# Designing a minibinder for a CBS domain-containing protein

The target is a CBS domain-containing protein from Actinomycetota.

Target sequence: MPFMLAAMATLGEVMTKDVLSVEPSDTIGEAAEKMTSHGVGAVVVSDFGRMIGIFTERDLMRAVAGRVHSSEARVREWMTPDPVTMTEDASVEEAGETMIERGFRHIPVVAGERAVGIVSIRDVAEWRLKER

Starting binder: QSLIAEMVARRARGELPGPPEAIERFFEEVQEEVRANEAAGGSDAQDDAAIARISARYQRLKRRYEDR

The predicted pose of the binder on its target:
Amino acid sequence: MPFMLAAMATLGEVMTKDVLSVEPSDTIGEAAEKMTSHGVGAVVVSDFGRMIGIFTERDLMRAVAGRVHSSEARVREWMTPDPVTMTEDASVEEAGETMIERGFRHIPVVAGERAVGIVSIRDVAEWRLKER
Amino acid sequence: QSLIAEMVARRARGELPGPPEAIERFFEEVQEEVRANEAAGGSDAQDDAAIARISARYQRLKRRYEDR
């Protein structure tokens, strides 16, 4: 059933609101454990409640090839700092377009400097299937 | 679902399957693959393909040593 007069779906409506985060001083092993136990491909990096980065499966792959022992490497060293973000009012379609254009699989959703959610390319794809 | 994350988490706990020399060879091969990918320019598509290949290597390690 089409919702011709409904507002377009926003990130606030579809995002994962239970934001999984790590601290910049955590080891990549500790971050990997959190990612594994929660079944996610990315976590937000927060410092005193302020989002400073995102830590992804691509970042983990690069850390494994680093010349330091990966069990002692810190999230801050290998994270993606200052990621592209969106707000709760952004549309799901805009997020999908940004992911495709920039090559991202995840976008943090922020209110000010605080991460309030995360949206993934899977979330966008699932939303599109439901729209039909 | 991230096999890379599982691999890294288990390495950190010392819980990867197999004898120590097999685990050492496994990581040498993984590191070589990642470095080759970066040297080739490492586009987003290439990174995703490398993740898939490394994940497959890790699944093979598990099949060989974990419960067989």

All structures here are predicted, and every verdict on binding is computed from them rather than measured.

## A5V and A50L

In binder helix 1, A5 contacts target A32, M35 and T36; in helix 3, A50 grazes target M61. How do larger hydrophobic side chains fare?

Result: The mutant ranks far worse, so the starting design remains the incumbent, the best so far. V5 reaches target L60 and L50 rests on M61, but position 5 loses its backbone hydrogen bond to T36. Valine may displace helix 1, though either mutation could be responsible.

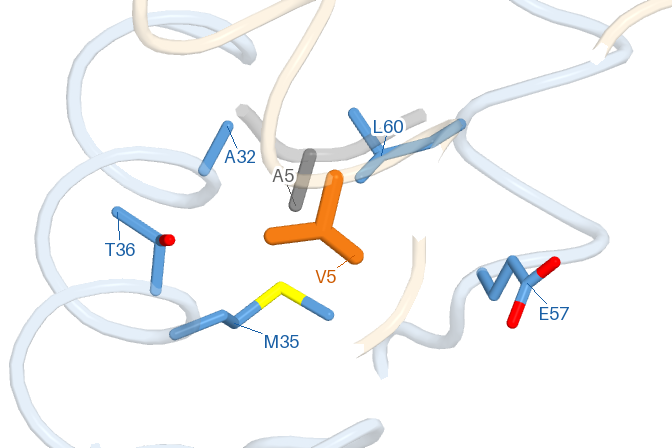
A5V near target A32, M35, T36 and L60, with the old side chain gray, the new orange and target residues blue. Only one of the repeated predictions is pictured each time, with dashes for its possible hydrogen bonds; only those that persist from model to model count as bonds in the text.

## D44Q and D48Y

Both helix 3 aspartates form salt bridges with target R58, and D48 also pairs with target R105. What follows from removing their charges?

Result: This mutant is expected to be a stronger binder and becomes the incumbent. Q44 hydrogen-bonds to target R58 and the R102 backbone, while Y48 lies against R58 and R105. These arginines may suit longer side chains that cover them.

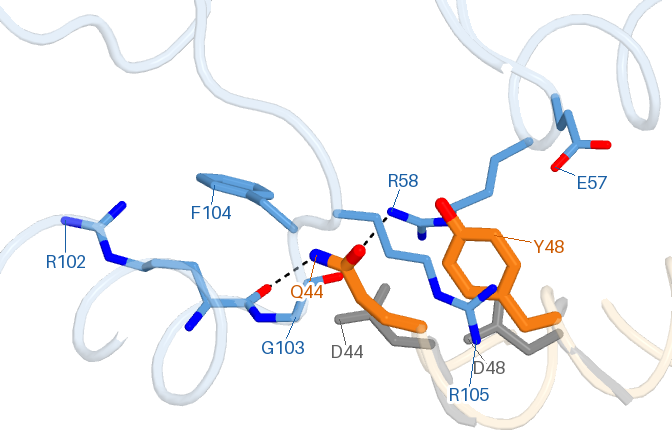
D44Q and D48Y beside target R58, R102 and R105.

## R11F and Y48W

R11, in helix 1, hydrogen-bonds to target S70 and the V68 backbone; Y48 covers target R58 and R105. How do phenylalanine and tryptophan compare?

Result: The pair ranks worse and is dropped. F11 touches target H69, and W48 adds target E57. Losing the hydrogen bonds at position 11 may outweigh this packing.

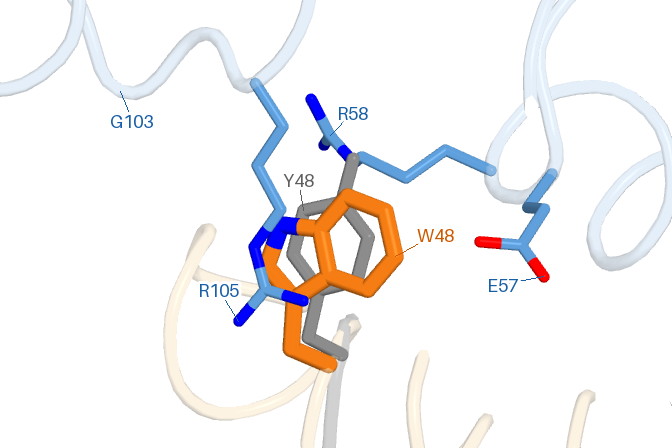
Y48W beside target E57, R58 and R105.

## R11H and R13K

Along helix 1, R11 bonds to target V68 and S70, and R13 pairs with target E33. What happens when both arginines are replaced?

Result: The mutant ranks better and is the new incumbent. H11 both touches target H69 and hydrogen-bonds to S70, K13 keeps the salt bridge, and binder A12 gains contact with S70. Histidine's polar ring may explain the gain, though K13 could contribute.

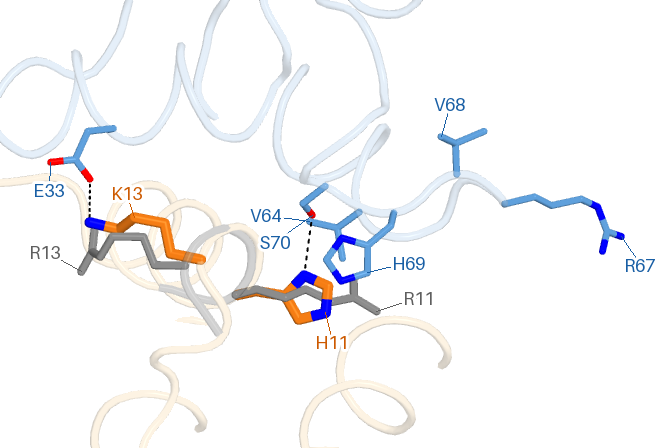
R11H and R13K with target E33, H69 and S70.

## I4L and Y48D

I4, in helix 1, sits against target E57 and M61, and Y48 against R58 and R105. What does leucine do alongside a restored aspartate?

Result: The ranking is about the same, and the incumbent stays. L4 adds target L60 and D48 pairs with target R105, while binder A5 loses its hydrogen bond. Gains and losses may cancel.

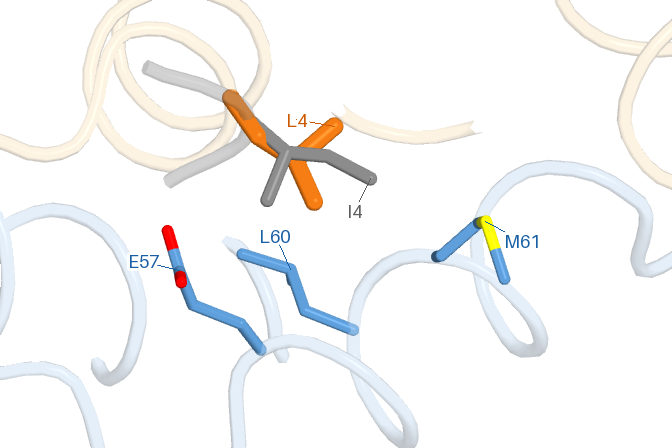
I4L among target E57, L60 and M61.

## E38I and I51L

E38, in helix 2, skims target R62; I51, in helix 3, nestles against target E57, R58 and M61. Do these mutations shift the ranking?

Result: A much weaker binder is expected, so neither is kept. I38 finds no stable partner, and L51 loses target R58. Isoleucine's branching may fit position 51 better, but binder R35 also ends up near the like-charged target R67.

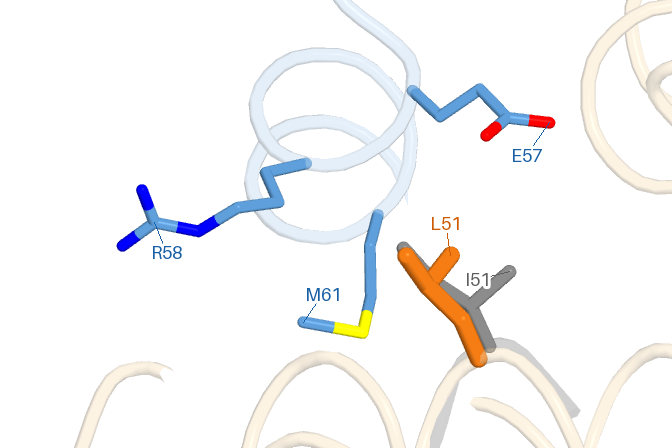
I51L against target E57, R58 and M61.

## A12K and K13L

In helix 1, A12 touches target S70 and S71, and K13 pairs with target E33. What if the charge moves back one position?

Result: This ranks far worse than the incumbent. K12 only brushes the serines, L13 meets target V64 and V68 instead of E33, and H11 loses both partners. The changed contacts suggest that this end of the helix shifts.

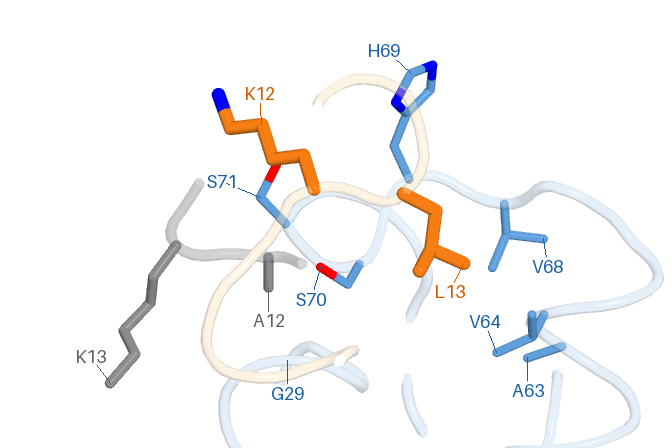
A12K and K13L with target V64, V68, S70 and S71.

## Y48W and I54T

On helix 3, Y48 contacts target R58 and R105, and I54 contacts target M61. How does a larger ring fare with a smaller, polar side chain?

Result: The mutant ranks far worse and is discarded. It cannot be placed reliably on the target, so contacts offer no explanation.

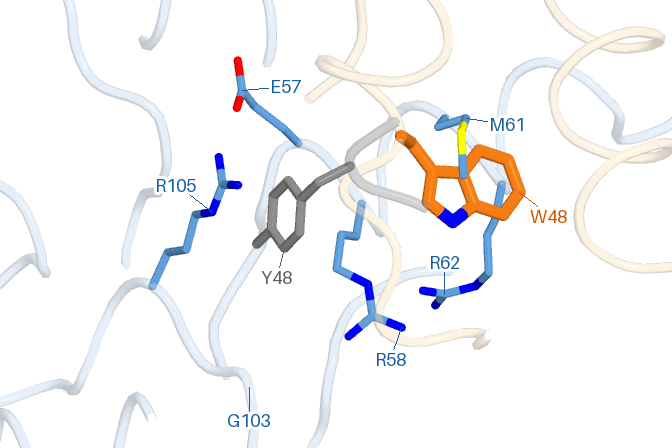
Y48W, overlaid on the incumbent's pose, near target R58 and R105.

## A9V and Y48D

A9, in helix 1, lies against target A32 and E33, and Y48 against R58 and R105. Where do valine and aspartate leave the design?

Result: It is expected to be a weaker binder than the incumbent. V9 keeps its neighbors and D48 pairs with target R58, but binder A5, E6 and H11 each lose a contact. Since Y48D is tolerated alongside I4L, crowding by valine seems the likelier cause.

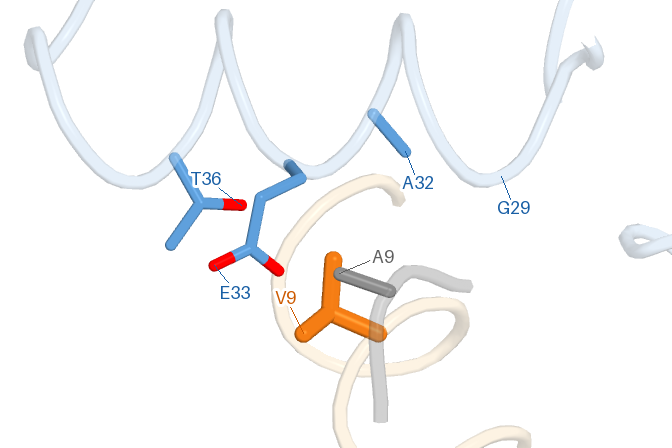
A9V next to target A32 and E33.

## F27W and Y48F

F27, in helix 2, rests on target V64, and Y48 on R58 and R105. Does the choice of aromatic ring matter?

Result: The mutant ranks roughly level with the incumbent, which stays. Both rings keep their partners, suggesting that the tyrosine hydroxyl is dispensable.

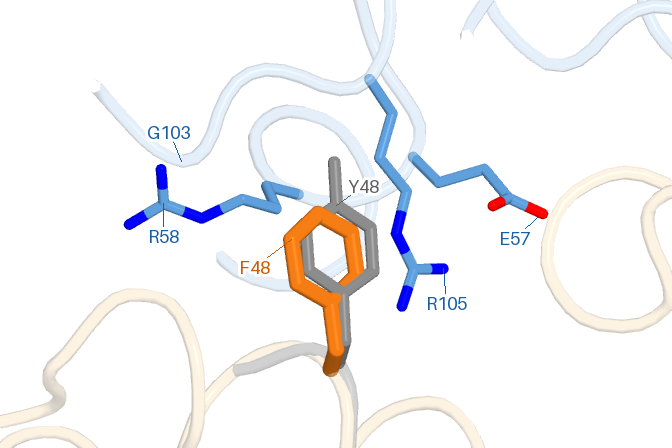
Y48F beside target R58 and R105.

## F27D and Y48F

F27 again starts on target V64, and Y48 on R58 and R105. What if aspartate accompanies the same phenylalanine?

Result: The mutant is expected to be a much weaker binder and is dropped. D27 makes no lasting contact, F48 keeps only target R105, and binder H11 and Q31 lose contacts. Only position 27 differs from the previous mutant, so aspartate accounts for the fall, probably because target V64 needs a hydrophobic partner.

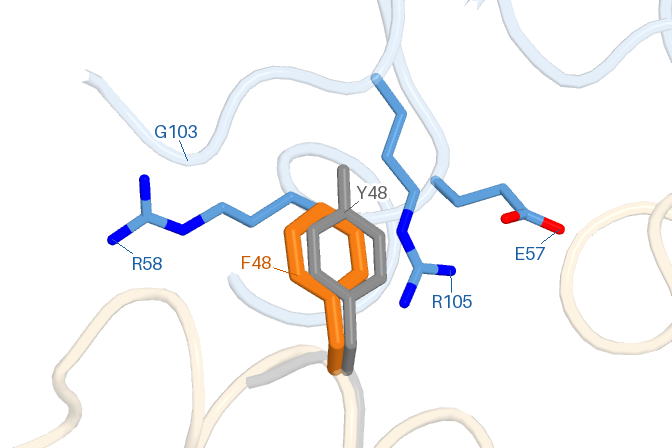
Y48F with target E57, R58, G103 and R105.

## A12R and Y48W

A12 adjoins target S70 and S71, while Y48 covers target R58 and R105. What comes of enlarging both?

Result: The design ranks worse, leaving the incumbent in place. R12 takes over target E33 from K13, H11 loses its partners, and W48 adds target E57. Arginine may disturb its neighbors, although tryptophan could share the blame.

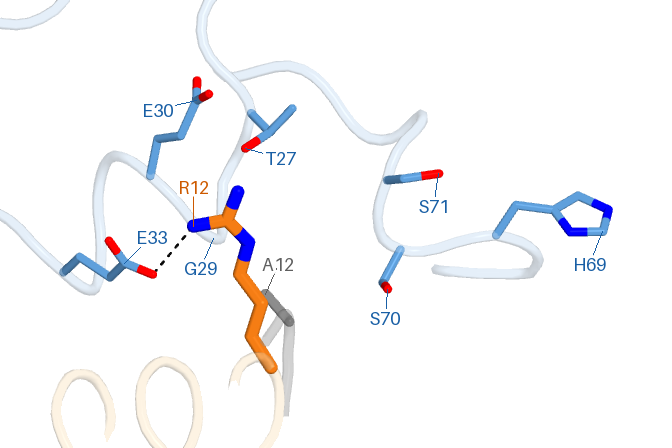
A12R near target G29, E33, S70 and S71.

## Q44L and Y48H

Q44 touches target R58 and G103 and bonds to the R102 backbone; Y48 lies on target R58 and R105. How do leucine and histidine serve helix 3?

Result: Together they rank far worse than the incumbent. L44 contacts target I100, G103 and R105, and H48 scarcely reaches R105. Losing the hydrogen bond and both residues' hold on target R58 is a plausible cause.

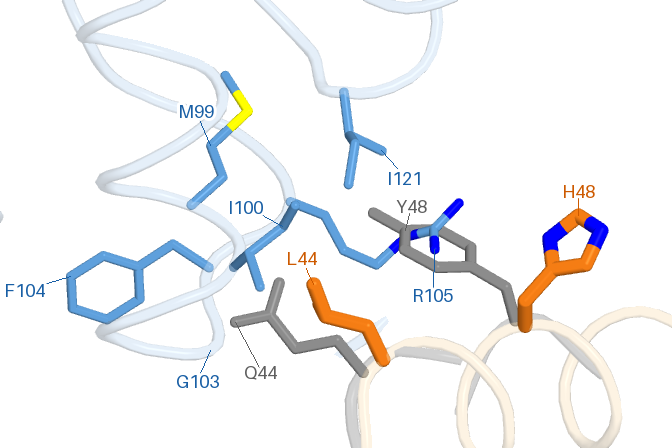
Q44L and Y48H near target I100, G103 and R105, with the old binder overlaid on the new pose.

## H11L and R35Y

H11 engages target H69 and S70; R35, in helix 2, hydrogen-bonds to the target A65 backbone. What is the effect of less polar replacements?

Result: The prediction is a much weaker binder, and neither is kept. L11 grazes target S70, Y35 has no consistent partner, and binder Q31 loses target V64. The missing side-chain hydrogen bonds probably matter.

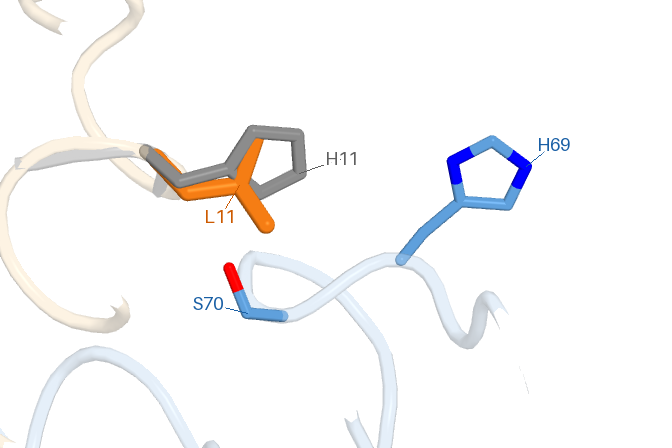
H11L beside target H69 and S70.

## A9W and R35F

A9 meets target A32 and E33, and R35 bonds to target A65. How do aromatic rings do here?

Result: They rank far worse, and the incumbent holds. W9 adds target T36, but F35 only skims A65, K13 loses its salt bridge and H11 leaves target H69. Bulk at 9, the lost bond at 35, or both may be responsible.

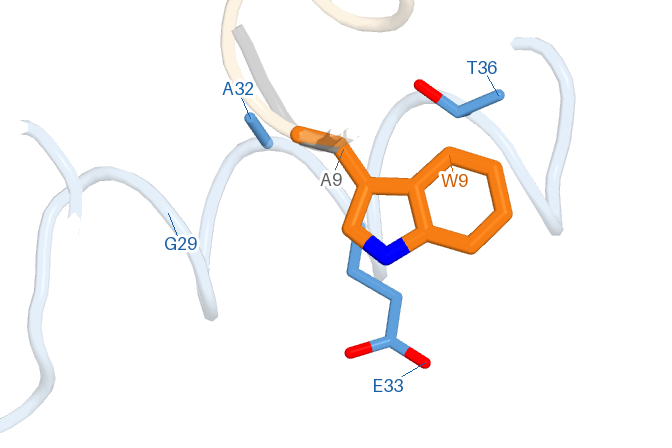
A9W against target A32, E33 and T36.

## N37Y and Q44A

N37, in helix 2, brushes target M61; Q44 engages target R58, R102 and G103. What if one grows while the other shrinks?

Result: This mutant is expected to be a far weaker binder than the incumbent. Y37 bonds to target R58 and touches M61, but A44 retains only G103, and binder I4 loses target E57 and M61. The new contacts apparently cannot repay the losses.

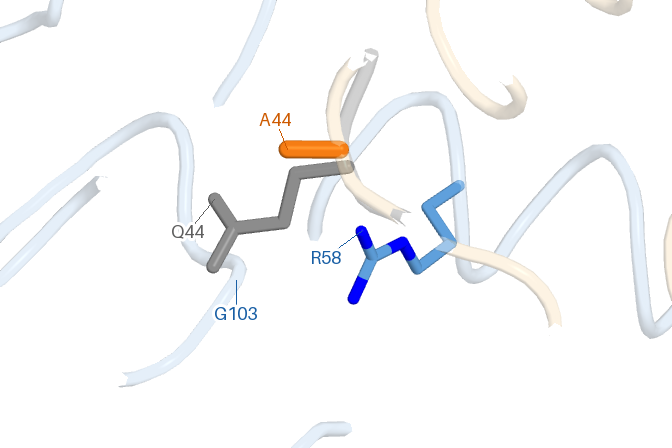
Q44A near target R58 and G103, with the old binder overlaid on the new pose.

## The design with R11H, R13K, D44Q and D48Y

The overall best carries these four mutations and ranks far better than the start, with a confidently predicted interface.

Final binder: QSLIAEMVARHAKGELPGPPEAIERFFEEVQEEVRANEAAGGSQAQDYAAIARISARYQRLKRRYEDR

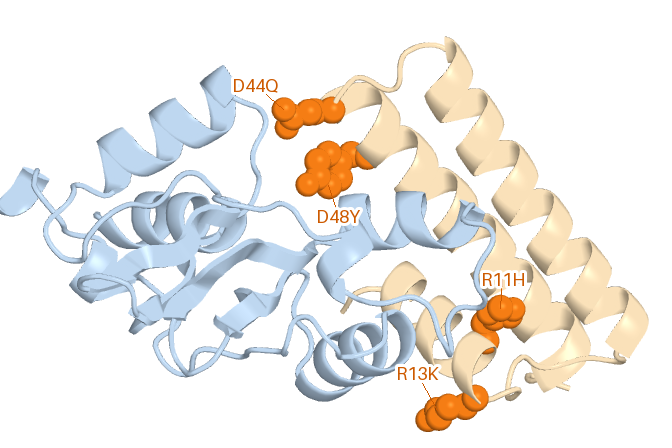
The final complex, with the target pale blue, the binder pale orange and mutated side chains as orange spheres.

Because the mutations come in pairs, most single-position preferences are inferences. The predictions favor a hydrophobic center: binder I4, V8, V34, I51 and I54 around target L60 and M61, with an aromatic residue at 27 on target V64. Around it, they favor histidine at 11 for target H69 and S70, a positive charge at 13 for target E33, and arginine at 35 and glutamine at 44 for bonds to the target backbone. Tyrosine at 48 suits target R58 and R105, though phenylalanine and aspartate appear tolerable.

Designs rank worse when they enlarge the alanines at 5, 9 or 12, put aspartate at 27, tryptophan at 48, leucine at 51 or threonine at 54, or trade the polar contacts at 11, 13, 35 and 44 for hydrophobic side chains.